User: The target is a DUF1093 domain-containing protein from Pediococcus acidilactici: MGKKGLLLALISVLLLTFWKYYDDNYRYDTAYAVVKENPKAKRHIWRDEKNHQEVSYTFKYKFHFVLNNGEERDINYYLVKDKPVPLKMGKIVKAGINKEYVISKLQGVAGGHLPDNVKQKLE

The starting binder is a nanobody, numbered sequentially rather than by an antibody scheme: QVQLVESGGGLVQAGGSLRLSCAASGFIFGIFSMGWYRQAPGKEREFVAAISGTDGKKYYADSVKGRFTISRDNAKNTVYLQMNSLKPEDTAVYYCAVSRQRDIRPPIAPSYWGQGTQVTVSS

Where does it sit?

Advisor: CDR1 meets the target's helical residues Y21, N25 and Y26. CDR2 and the neighbouring framework lie along target W46 to N51, while CDR3 spans the strand residues Y77, Y78 and V80 and the loop from E100 to K105. All structures and binding changes here are computed, not measured.

User: Does I28->P + K58->T + D103->G + I104->L reduce predicted binding?

Advisor: Yes, it does. Originally, binder I28 touches target Y21, N25 and Y26, K58 and D103 hydrogen-bond to the backbones of target E49 and K105, and I104 meets target V80. The variant has no reliable placement, and no single substitution can be blamed.

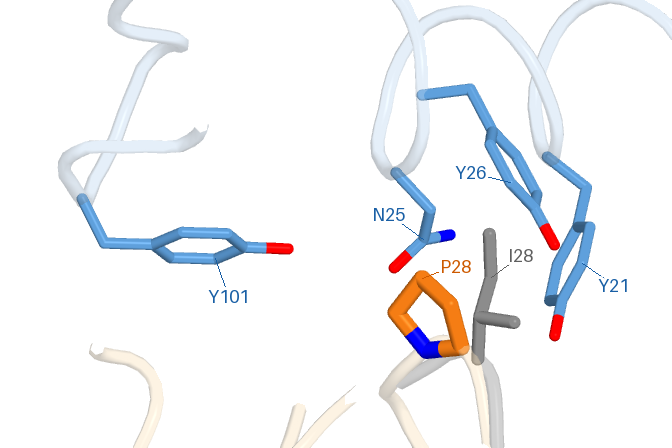
I28->P overlaid on the starting pose near Y21, N25 and Y26, with the old side chain gray, the new orange and target residues blue. The close-ups each come from a single predicted structure, whose polar contacts are dashed; the discussion ignores those that don't recur across predictions.

User: If F32->Y + R102->A were the only difference, would binding remain the same?

Advisor: No, it is predicted to decrease. Binder F32 rests against target Y101, and R102 against target I103. Alanine offers less surface and tyrosine adds a hydroxyl, but the new pose is too uncertain to separate their effects.

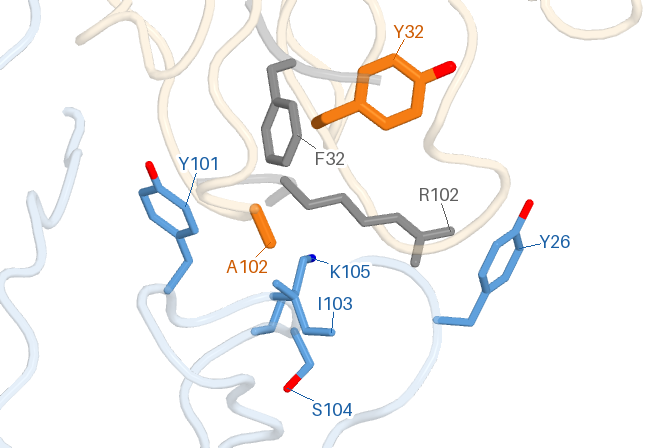
R102->A and F32->Y near target Y101 and I103.

User: I need a binder at least as good as the current lead. Does I28->L clear that bar?

Advisor: No, it falls short in the prediction, with no dependable pose. Leucine is equally greasy but branches further from the backbone, so shape may matter beside target Y21, N25 and Y26.

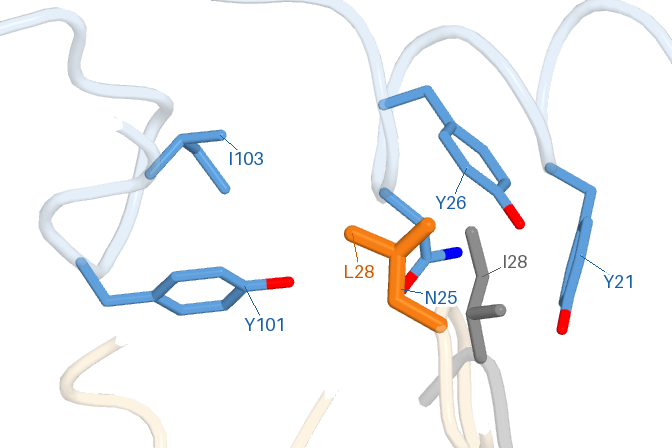
I28->L overlaid on the starting pose near target Y21, N25 and Y26.

User: Is complex formation favoured or disfavoured by R100->T?

Advisor: Disfavoured, as modelled, and the placement becomes uncertain. In CDR3, R100 forms a salt bridge with target E100 and leans on target Y101. Threonine probably lacks the necessary reach and charge.

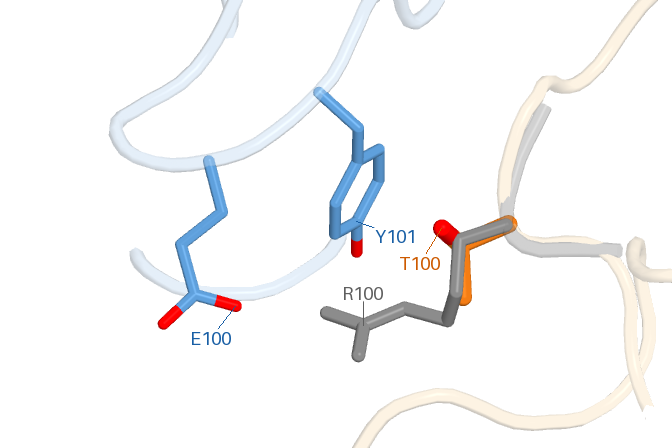
R100->T overlaid on the starting pose near target E100 and Y101.

User: Does D103->K weaken binding?

Advisor: Yes, it is predicted to. Binder D103 touches target K105 and hydrogen-bonds to its backbone. A second lysine there could bring repulsion, though no trustworthy pose confirms this.

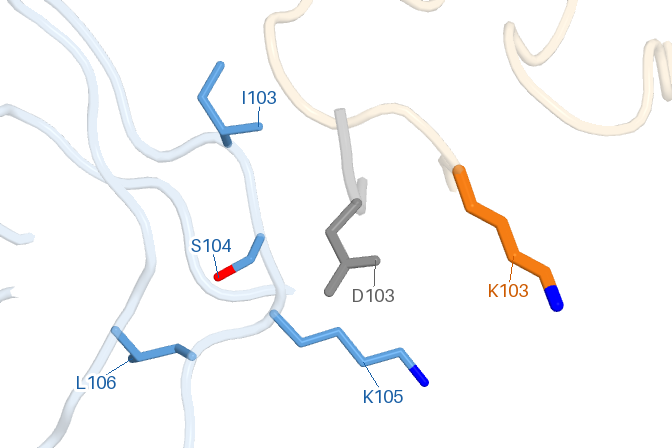
D103->K overlaid on the starting pose near target S104 and K105.

User: Would binding stay the same with I31->Y + F32->G + R102->G + P106->D?

Advisor: No, the computed binding drops. Binder I31 and P106 only graze target Y26 and W46, while the glycines remove side chains that meet target Y101 and I103. That loss is a plausible cause, but the variant's position is unresolved. The start remains the current lead.

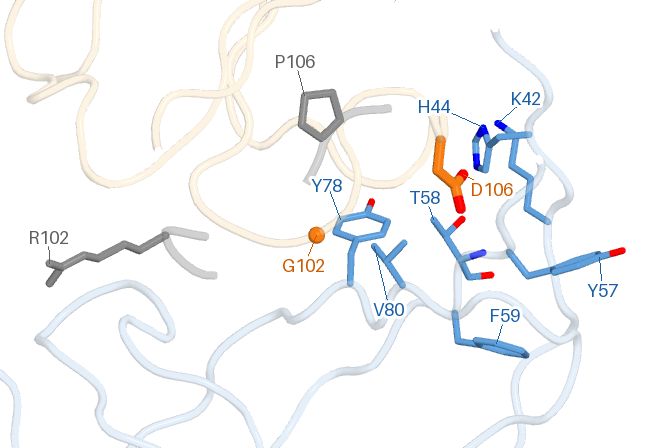
P106->D and R102->G overlaid on the starting pose, with target H44, T58, Y78 and V80.

User: Does G26->N + Q101->W + I104->F + P106->Y at least match the current lead?

Advisor: No, it is predicted to fall short. Binder G26 only brushes target N25, but Q101 touches target Y77 and hydrogen-bonds to the backbone of Y78. Three new aromatic rings may crowd CDR3, although no clear pose emerges to show it.

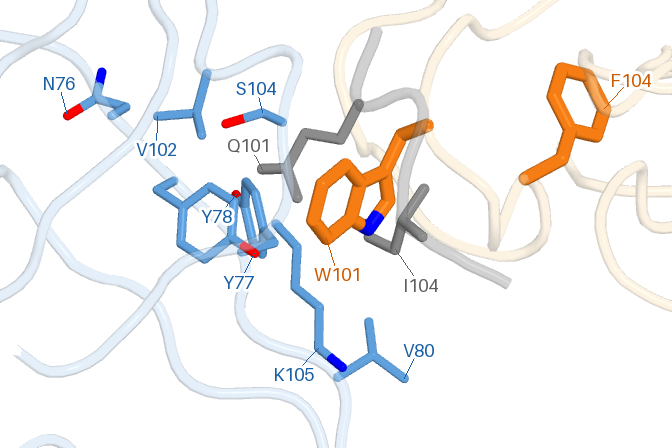
Q101->W and I104->F near target Y77, Y78 and V80.

User: Is the complex favoured or disfavoured by R102->Y?

Advisor: Favoured, in the prediction. Arginine touches only target I103. Tyrosine lies along I103, S104 and K105, and its backbone hydrogen-bonds to that of target V102. The broad ring probably seats CDR3 against this loop. This variant becomes the current lead.

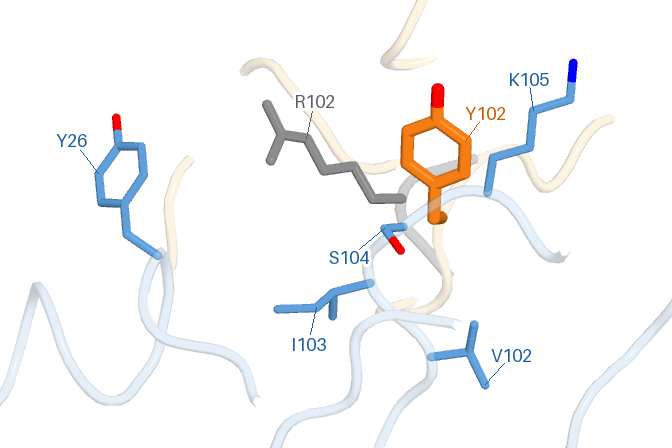
R102->Y beside target V102, I103, S104 and K105.

User: Does I31->R reduce binding?

Advisor: No, it increases predicted binding and is carried forward. Isoleucine has no stable contact here, whereas the long, polar arginine donates a hydrogen bond to the backbone of target N25. Elsewhere, binder K57 gains contact with target W46 as P106 loses it.

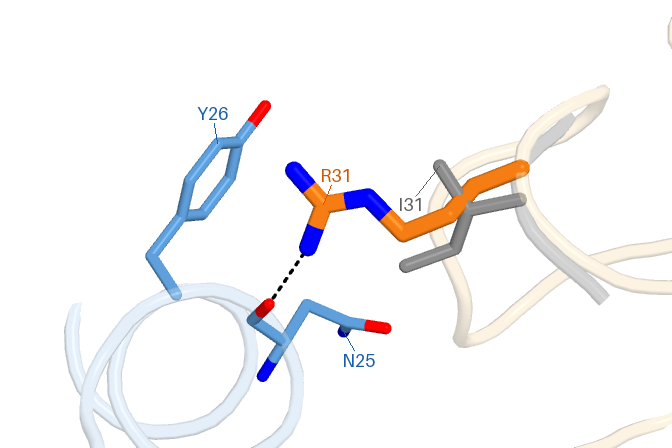
I31->R near target N25 and Y26.

User: If Q101->V were the only change, would binding remain the same?

Advisor: No, it is predicted to fall sharply, leaving no convincing pose. Binder Q101 nestles against target Y77 and Y78 and bonds to the Y78 backbone. Valine is shorter and has no polar tip, so it probably cannot anchor that strand.

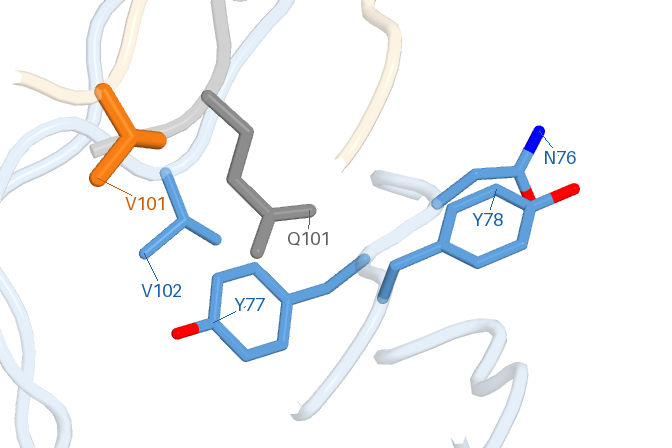
Q101->V near target Y77 and Y78.

User: Does I28->T + I104->L + R105->P + P106->W meet the current lead's standard?

Advisor: Yes, it surpasses it in the prediction, and all four are kept. Binder T28 retains the backbone hydrogen bond to target N25, adds another to Y21, and bonds to Y26. L104 touches target Y78, as isoleucine now does. P105 keeps contact with target V80 but gives up arginine's salt bridge to D82.

Where P106 has no lasting contact, W106 covers target H44, S56, T58 and V80. That added surface looks helpful, but this trial cannot divide the credit.

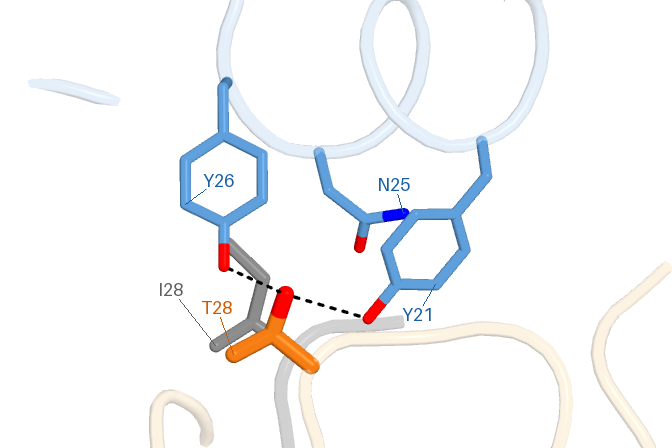
I28->T beside target Y21, N25 and Y26.

User: Does W106->Y favour or disfavour the complex?

Advisor: It disfavours the modelled complex. Tyrosine hydrogen-bonds to target S56 but loses tryptophan's packing across H44, S56, T58 and V80. Broad coverage seems worth more here than a polar bond.

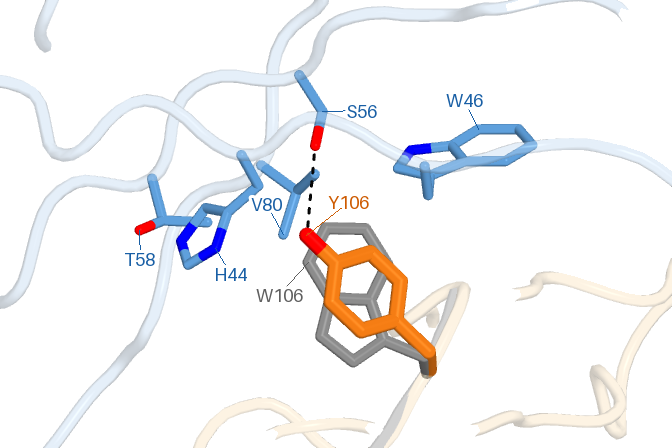
W106->Y near target H44, S56, T58 and V80.

User: Does A109->V + S111->I lower binding?

Advisor: Yes, predicted binding drops greatly. Binder V109 still touches target Y78, but I111 loses serine's contact and hydrogen bond with target Y101. Binder K65 also leaves target R47. Either the missing hydroxyl or the extra bulk at 109 could be responsible.

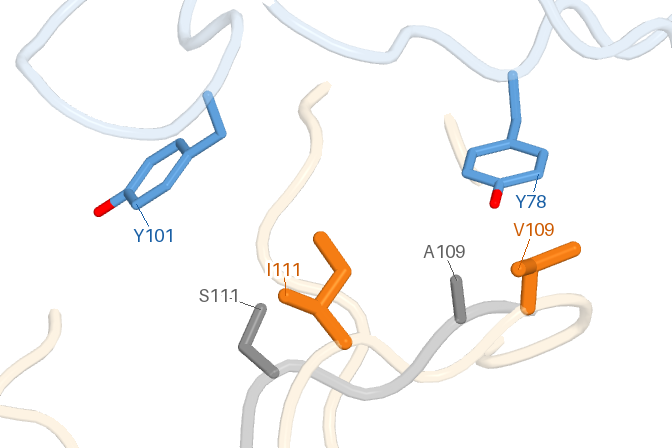
A109->V and S111->I near target Y78 and Y101.

User: With I108->V alone, would binding be unchanged?

Advisor: Yes, it is expected to stay about the same. The shorter valine keeps target T58 but loses Y78, and binder T28 loses its packing against target Y26. Those losses appear tolerable, but the current lead keeps I108.

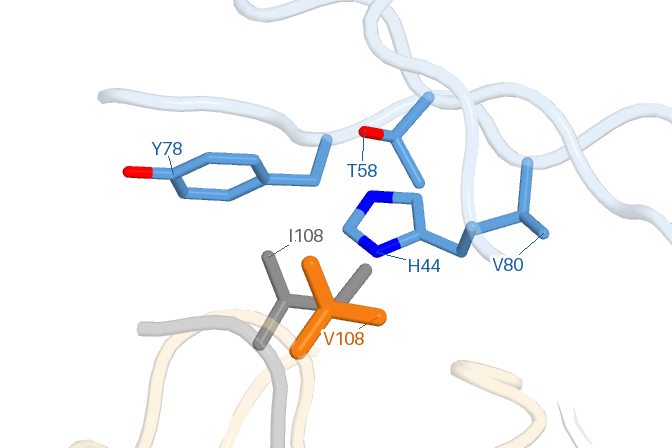
I108->V near target T58 and Y78.

User: Is G30->S + Y59->R at least as good as the current lead?

Advisor: Yes, it is predicted to be better, and both are retained. Binder position 30 has no persistent contact either way, and R59 lies against target W46 as tyrosine does. Arginine can stack on aromatic rings, but these local contacts do not explain the gain.

Elsewhere, binder F32 regains target Y101 and R100 hydrogen-bonds to target N25 and Y101. Binder T28 loses its bond to target Y26, and S111 its packing against Y101.

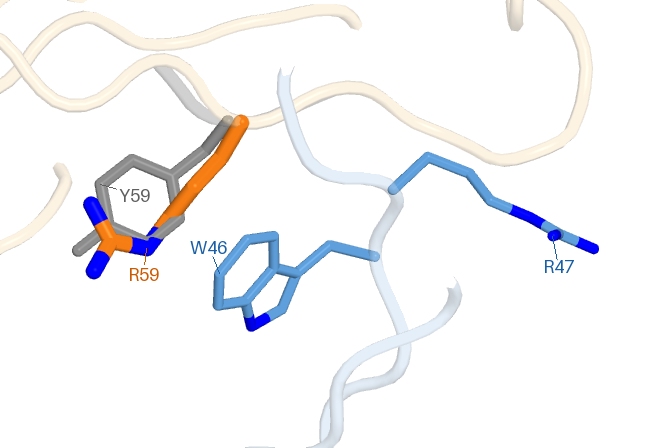
Y59->R beside target W46 and R47.

User: Which design is best overall?

Advisor: The one carrying I28->T + G30->S + I31->R + Y59->R + R102->Y + I104->L + R105->P + P106->W. Its predicted binding is far better than the start's, and its interface is modelled with confidence.

Its sequence is: QVQLVESGGGLVQAGGSLRLSCAASGFTFSRFSMGWYRQAPGKEREFVAAISGTDGKKRYADSVKGRFTISRDNAKNTVYLQMNSLKPEDTAVYYCAVSRQYDLPWPIAPSYWGQGTQVTVSS

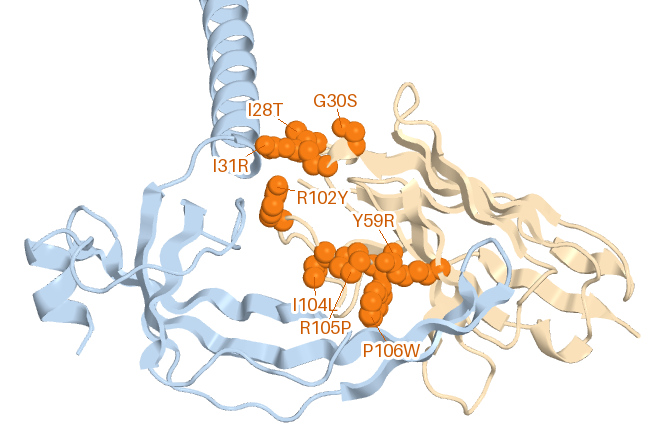
The whole final complex, with the target pale blue, the binder pale orange and changed side chains as orange spheres.

User: What does this target want from a binder?

Advisor: The predictions favour a CDR3 combining polar anchors with broad rings: R100 reaching target D24, N25 and Y101, Q101 bonding to the Y78 backbone, Y102 along the V102 to K105 loop, and W106 over H44, S56, T58 and V80. Binder position 108 accepts isoleucine or valine.

Around the target's helix, they favour R31, although its bond to N25 does not persist in the final model, and possibly T28, which is never tested alone. Binder K57 and R59 flank target W46, while framework Y60 and D62 hold target R47.

They argue against threonine at binder position 100, valine at 101, tyrosine at 106, lysine at 103, leucine at 28, and the pairing of V109 with I111.